# Shaping a minibinder against Exosporium protein C

The site on Exosporium protein C from Paenibacillus poses a mixed chemical problem. An exposed strand edge offers backbone hydrogen bonds, a proline-containing loop and a tryptophan offer nonpolar surface, and charged side chains lie close by. A 73-residue minibinder has to meet all of these with one small fold.

Target sequence: MSKVIIDYNSSVVTPIANGVNIPIPTTPAGVSIATTSVYIDPANPASATNRVELTATFGYRSIVGEPEIIVRLWRAGTEIYYALAGDAFNGADEYSLVSLQMIEHAPLGTQNYQLIVENRNPASTARVIGPITFTAIAIGG

Starting binder sequence: QSPRYRLNEPYLARTREEALEIIDNADPAEYSPYAVALLDGSFVVRSPDRLDRDLSPEESRAAAREFVERYRQ

Predicted starting complex, target first:
């Protein structure tokens, strides 16, 4: 059986650096900076074998200290991706661009995804400044 | 008698007050509060699968509470 696209959605929150200014909270707090979703149609025979490919890019700026950025993807509050994006710079302003991809098998129906960031180093500060893009594509068959 | 909030599952809080109630009534013996601010101004509270910081449950409660109280979109 050939592969088919079940659903596709993308979010372009901002395409440019400095398009947003979102403080990155310190663990045990995080902030969702983008959402996207797919509908895994139960009536589509390809849905039983679905894979959802998630891709995201975001830019952040280190303000004070050496932020240690945690990036999480949640499907409706379930954590499906956990990553560390480090900044080993000595406290001067620094711009970083993070890109990620992950692939999972999702339940049938509407699946909502959150892109979450937090900073585990409380002696540092950082902000998401953009760009921010977040895309989901569900493929089956 | 069960704790009101076990935090082994996510709780959606539509208001700051709801998020604070969840944090304040979570069972500290089993779970550490973790708070996420959503784009629409609501919150999700749960204990994360990974809490990558050396905090006790009581320290997590205090820090998550402070975040929710002070958060502005």
């Amino acid at each position: 059986m050939s592969k088919v696209i079940i659903d596709y959605n993308s979010s372009v929150v901002t395409p440019i650096a400095n398009g947003v200014n979102i403080p990155i909270p310190t663990t045990p707090a995080g902030v969702s900076i983008a959402t996207t979703s797919v509908y895994i149609d139960p009536a589509n025979p390809a849905s039983a074998t679905n894979r959802v490919e998630l891709t995201a890019t975001f830019g952040y700026r280190s303000i004070v200290g050496e932020p240690e950025i945690i990036v999480r993807l949640w499907r409706a509050g379930t954590e499906i991706y956990y990553a560390l994006a480090g900044d080993a710079f000595n406290g001067a302003d620094e711009y970083s661009l993070v890109s990620l991809q992950m692939i999972e098998h999702a339940p049938l129906g509407t699946q909502n995804y959150q892109l979450i960031v937090e900073n585990r180093n409380p002696a540092s500060t950082a902000r998401v400044i953009g760009p921010i893009t977040f895309t989901a594509i569900a493929i089956g068959g | 008698q069960s704790p009101r909030y076990r935090l082994n599952e996510p709780y959606l809080a539509r208001t700051r007050e709801e998020a604070l109630e969840i944090i304040d009534n979570a069972d500290p013996a089993e779970y550490s509060p973790y708070a996420v601010a959503l784009l629409d101004g609501s919150f999700v509270v749960r204990s994360p699968d990974r809490l990558d910081r050396d905090l006790s449950p009581e320290e997590s409660r205090a820090a998550a509470r402070e975040f929710v109280e002070r958060y502005r979109q």

All structures here are computer models, and every effect on binding is predicted from them rather than measured.

In the starting design, the binder's second strand pairs with the target backbone at Pro28, Gly30 and Ser32. Its second and third strands cover the target's Trp74, its second helix rests against the target's Pro28 loop, and a binder loop reaches the target's Tyr82 and Arg120. Each trial begins from the best design so far.

## Trial 1: V45P

V45P is predicted to be severely damaging. The binder's Val45, in the third strand, has no lasting contact with the target, yet the proline variant cannot be placed reliably. Proline lacks a backbone NH and fits poorly within strands, so it probably disturbs the sheet that supports the interface.

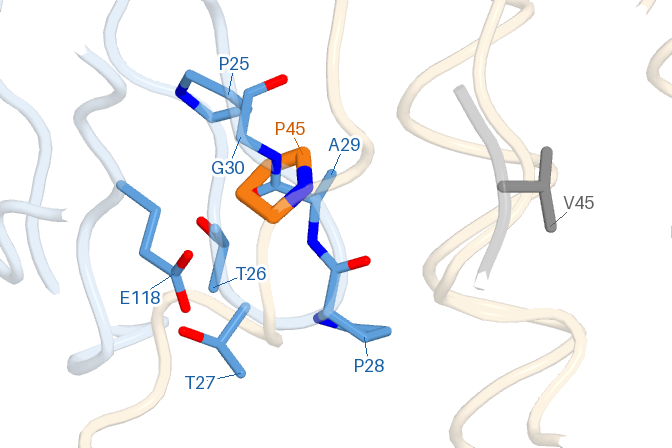
V45P overlaid on the earlier pose near target residues Pro25 to Gly30 and Glu118, with the old side chain gray, the new one orange and the target blue. In every panel, a dashed line is a polar contact in that particular model; some don't hold up in repeat predictions, and the text doesn't count them.

## Trial 2: D52W

D52W ranks worse than the starting design. The binder's loop residue Asp52 hydrogen-bonds to the target's Tyr82 and forms a salt bridge with Arg120. Tryptophan lies against both, as well as Ile70 and Leu84, but gives up those polar bonds. The extra surface apparently does not repay the loss.

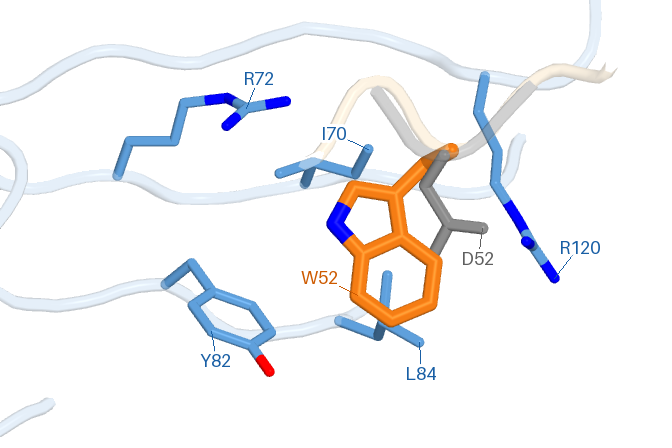
D52W among target residues Ile70, Arg72, Tyr82, Leu84 and Arg120.

## Trial 3: A63L

A63L is predicted to boost binding and is carried forward. Ala63, in the binder's second helix, sits against the target's Pro28, and leucine keeps the same partner. Its longer nonpolar side chain plausibly covers the proline ring more fully.

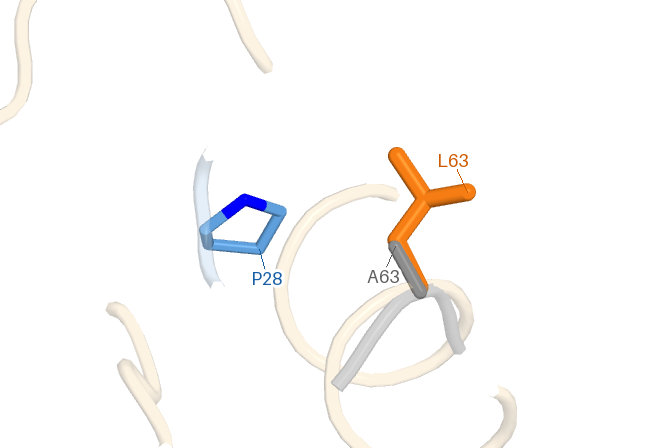
A63L beside the target's Pro28.

## Trial 4: L39Y

With L39Y, predicted binding is reduced. Leu39, in the loop after the binder's second strand, rests on the target's Ser32, Ile33 and Ala34, whereas tyrosine only grazes Ser32. The large, rigid ring may be harder to seat on this stretch of strand.

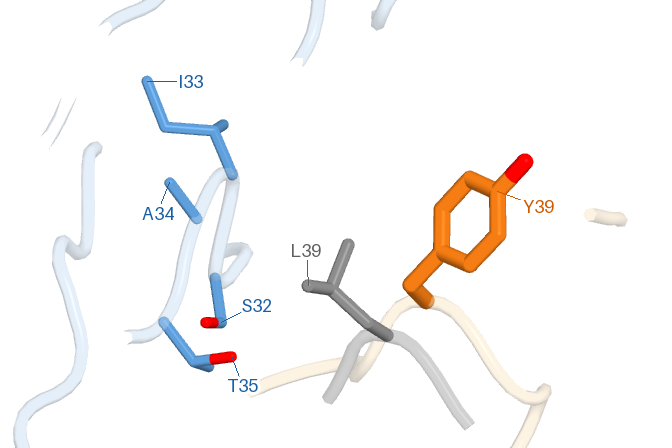
L39Y alongside target residues Ser32, Ile33, Ala34 and Thr35.

## Trial 5: A37V

A37V scores below the best design so far. Ala37, in the binder's second strand, makes backbone hydrogen bonds to the target's Gly30 and Ser32. Valine preserves them and adds contact with Val31, so the contacts alone do not explain the decline. A branched side chain may crowd the paired strands.

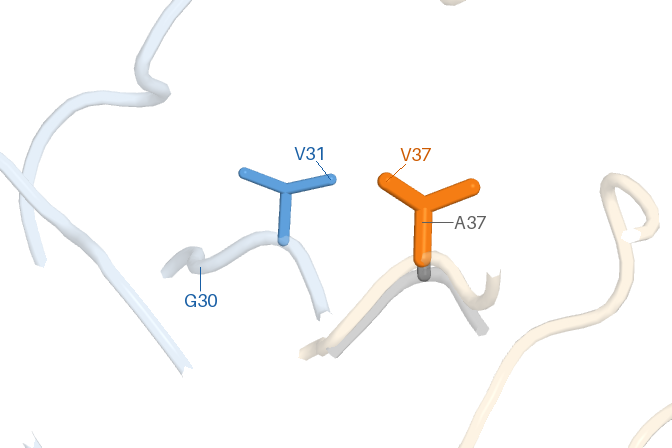
A37V opposite the target's Gly30 and Val31.

## Trial 6: Y34N and R46Q

Together, Y34N and R46Q are predicted to diminish binding sharply. The binder's Tyr34, in the second strand, touches the target's Pro28, Ala29 and Trp74 and hydrogen-bonds to Arg72 and Glu118. Its Arg46, in the third strand, lies on the target's Trp74 and bonds to the Gly77 backbone.

After the substitutions, no dependable bound arrangement emerges. Asparagine has neither the ring nor the reach of tyrosine, which makes it a likely cause, but this trial cannot separate the two changes.

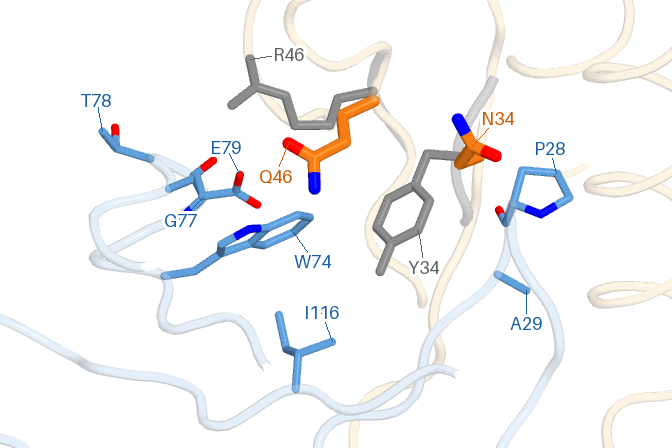
Y34N and R46Q overlaid on the earlier pose, near target residues including Pro28, Ala29, Trp74 and Gly77.

## Trial 7: A64M

A64M ranks far worse. Ala64, in the binder's second helix, only brushes the target's Pro28, while methionine makes fuller contact with it. That gain does not account for the result, though there may be too little room for another long side chain next to the binder's Leu63.

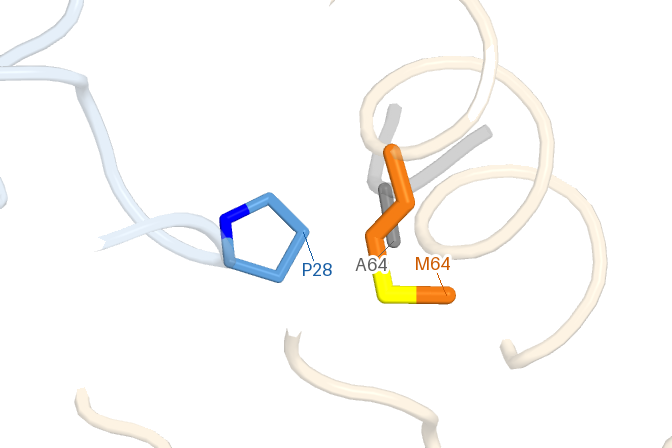
A64M next to the target's Pro28.

## Trial 8: A35L and A37E

Predicted binding is greatly reduced by A35L with A37E. Both positions in the binder's second strand keep their backbone bonds, position 35 to the target's Pro28 and Gly30, and position 37 to Gly30 and Ser32. Neither larger side chain gains any packing. Bulk or an unpartnered charge at the strand junction could be responsible, but the contacts do not settle it.

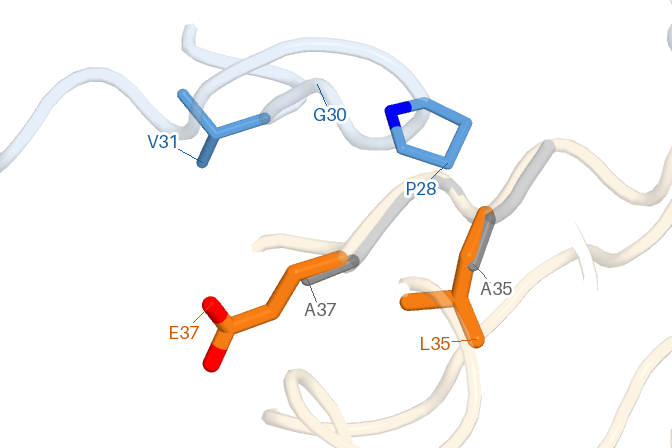
A35L and A37E facing target residues Pro28, Gly30 and Val31.

## Trial 9: S32K and A35V

S32K with A35V is predicted to be advantageous, and both are kept. The binder's loop position 32 makes no persistent target contact as serine or lysine. Val35 retains alanine's backbone bonds and adds packing against the target's Ala29. Valine also favors strand geometry, making it a plausible contributor, although neither substitution is tested alone.

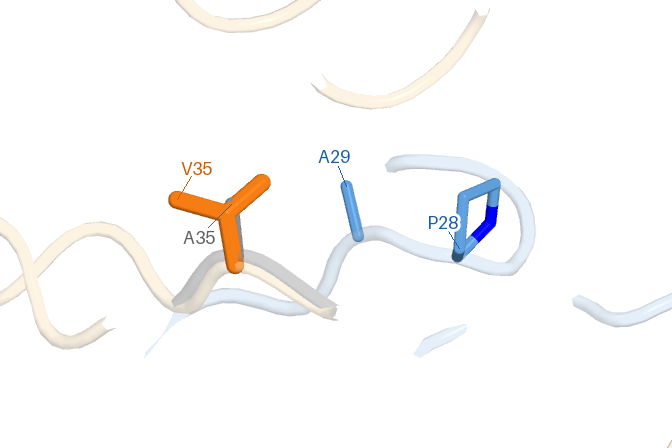
A35V beside the target's Pro28 and Ala29.

## Trial 10: L39F

L39F is predicted to diminish binding. The binder's leucine lies along the target's Ser32, Ile33 and Ala34, but phenylalanine merely skims Ser32 and Thr35. This echoes the tyrosine result and suggests that the hydroxyl group was not the main problem there.

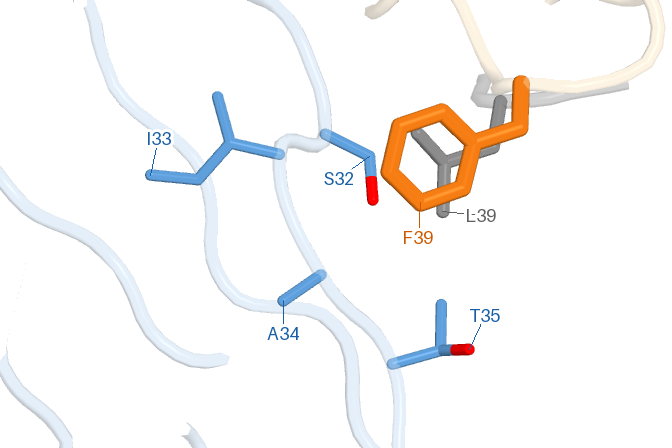
L39F near target residues Ser32 to Thr35.

## Trial 11: L51E

L51E leaves predicted binding essentially unchanged and is not adopted. The binder's loop residue Leu51 touches the target's Thr27 and Pro28, while glutamate finds no stable partner. Nearby, the target's Arg72 loses a backbone hydrogen bond with binder Arg50 and gains a salt bridge with binder Asp52, and binder Asp49 approaches the like-charged target Glu79. Gains and losses within the loop may roughly cancel.

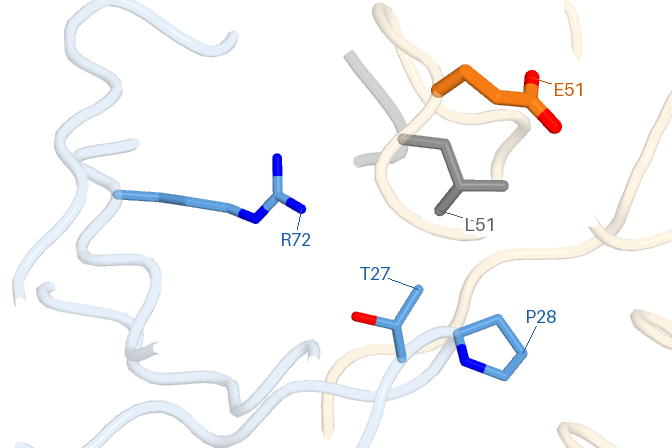
L51E with target residues Thr27, Pro28 and Arg72.

## Trial 12: V35P and R46L

V35P with R46L scores far below the best design so far. The binder's Pro35 still meets the target's Ala29 and bonds to Gly30 but, lacking an NH, loses the backbone bond to Pro28. Binder Leu46 stays on the target's Trp74 without arginine's bond to Gly77, and binder Leu39 slips off the target's Ser32 and Ala34. Disrupted strand pairing is a reasonable explanation, though the proline is not isolated here.

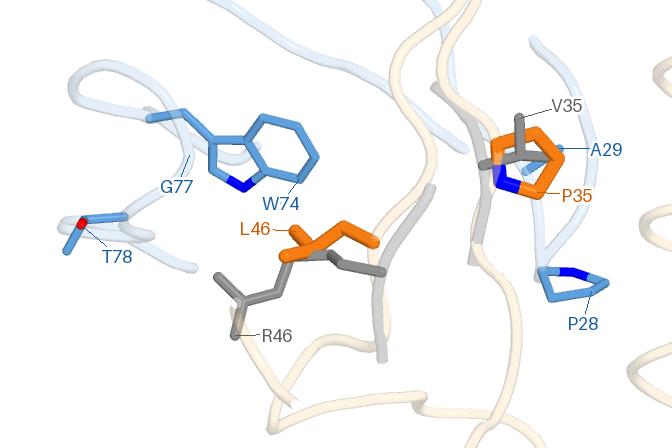
V35P and R46L with target residues Pro28, Ala29, Trp74, Gly77 and Thr78.

## Trial 13: L39F and R53K

Combining L39F and R53K is predicted to be highly damaging. This time the binder's Phe39 lies along the target from Ser32 to Thr35. At binder loop position 53, lysine keeps arginine's contact with the target's Thr27 and Pro122 but loses the hydrogen bond to the Thr27 backbone. The drop exceeds that for L39F alone, suggesting that lysine adds to the cost.

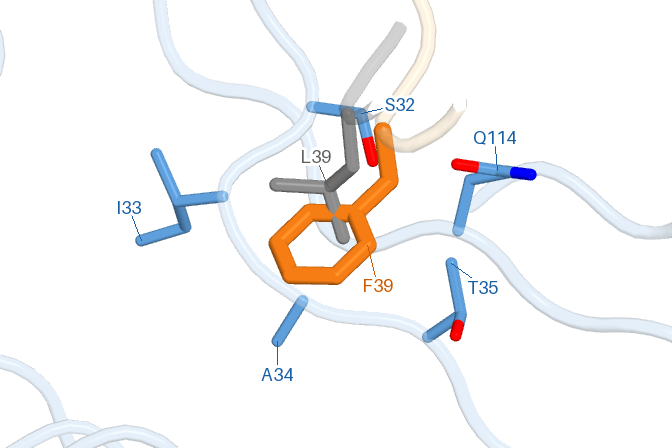
L39F beside target residues Ser32 to Thr35 and Gln114.

## Trial 14: L38I and L39H

L38I with L39H is predicted to be tolerated, and the best design so far stays in place. Binder position 38, ending the second strand, lightly touches the target's Ser32 and Gln114 with either side chain. His39 gives up leucine's packing and just reaches the target's Thr35.

Losing the Leu39 contacts is therefore not always costly. Isoleucine may compensate, as may the binder's Asp52, which gains a salt bridge to the target's Arg72.

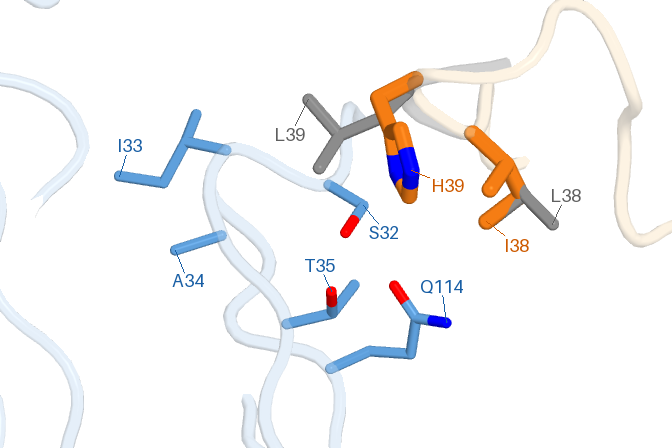
L38I and L39H near target residues Ser32 to Thr35 and Gln114.

## Trial 15: R46M

R46M ranks about level with the best design so far and is not retained. Methionine maintains the binder's contact with the target's Trp74 but drops the hydrogen bond to Gly77. Neither that bond nor the positive charge appears essential at this position.

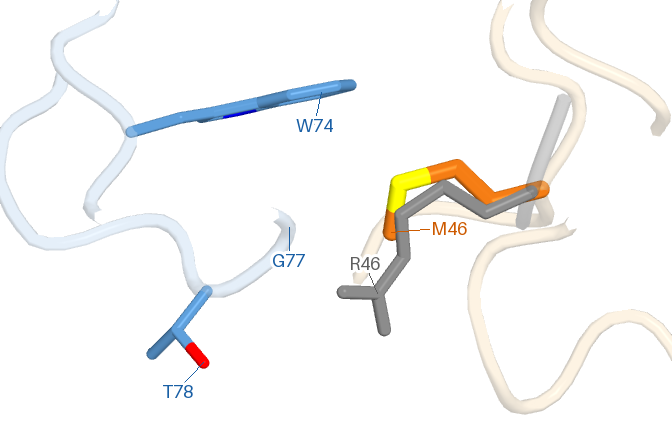
R46M with the target's Trp74, Gly77 and Thr78.

## Trial 16: R53K

On its own, R53K ranks worse. The binder's Arg53 rests against the target's Thr27 and Pro122 and bonds to the Thr27 backbone, whereas lysine here holds no consistent contact. Both are positively charged, so arginine's longer reach and flat hydrogen-bonding tip probably make the difference. Both lysine variants lack the bond to Thr27.

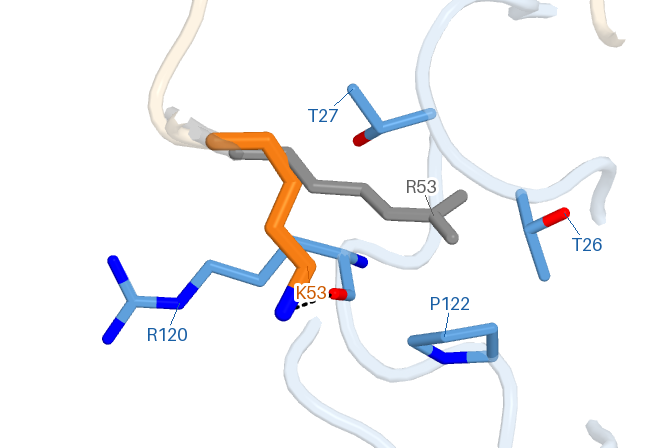
R53K among target residues Thr26, Thr27, Arg120 and Pro122.

## Trial 17: L38G and R46I

Predicted binding is improved by L38G with R46I, and both are carried forward. The binder's Gly38 keeps only a faint contact with the target's Ser32. Its Ile46 scarcely reaches the target's Trp74 and makes no bond to Gly77, so the local contacts do not explain the gain.

Elsewhere, binder Asp52 gains packing with the target's Ile70 and Tyr82 and a salt bridge to Arg72, while binder Tyr34, Val35 and Arg50 each give up some contact. The same shifts occur in trials 13 and 14 without improvement. Isoleucine may instead steady the third strand, or glycine may ease the turn out of the second.

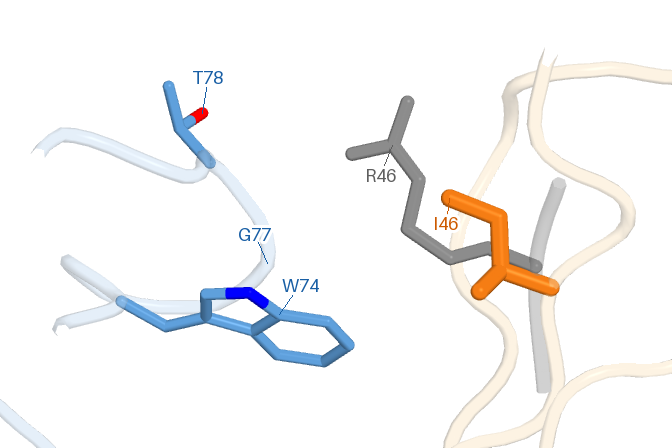
R46I near the target's Trp74, Gly77 and Thr78.

## Trial 18: A37T

A37T scores below the best design so far. Like valine earlier, threonine keeps the binder's backbone bonds to the target's Gly30 and Ser32 and adds contact with Val31. One is polar and the other nonpolar, so their shared branching close to the backbone is the likelier drawback.

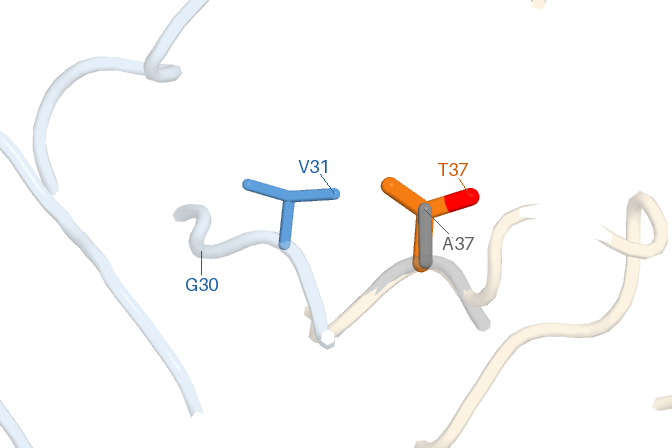
A37T across from the target's Gly30 and Val31.

## The final design

The best design overall comes from trial 17 and carries S32K, A35V, L38G, R46I and A63L. It ranks far better than the starting design, and its interface is modelled with confidence.

Final binder sequence: QSPRYRLNEPYLARTREEALEIIDNADPAEYKPYVVAGLDGSFVVISPDRLDRDLSPEESRALAREFVERYRQ

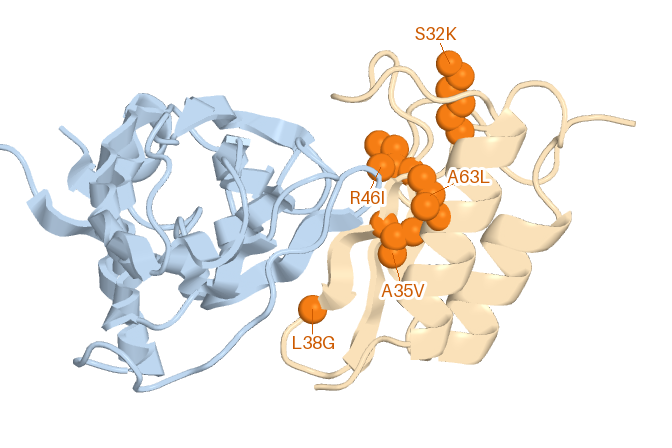
The whole final complex, with the target pale blue, the binder pale orange and the side chains that differ from the start as orange spheres.

## What this target wants from a binder

The predictions favor an intact binder strand paired with the target's Pro28, Gly30 and Ser32, with compact side chains at the junction: valine at binder position 35 and alanine at 37. Beside them, the binder's Tyr34 provides both an aromatic surface and hydrogen bonds to the target's Arg72 and Glu118, while binder Val36 and Val44 cover the target's Trp74.

Around this core, the models prefer leucine at binder position 63, against the target's Pro28, and leucine over phenylalanine or tyrosine at 39. The polar contacts are best served by aspartate at binder position 52, near the target's Tyr82 and arginines, and by arginine at 53, reaching the target's Thr27 backbone. Binder positions 38, 46 and 51 are more permissive, with Gly38 and Ile46 favored as a pair.

The predictions argue against proline within the binder's strands, branching at 37, tryptophan at 52, lysine at 53 and methionine at 64, as well as the pairs Y34N with R46Q and A35L with A37E. Added contact alone is a poor guide at this site, since several larger side chains touch more of the target and still rank worse.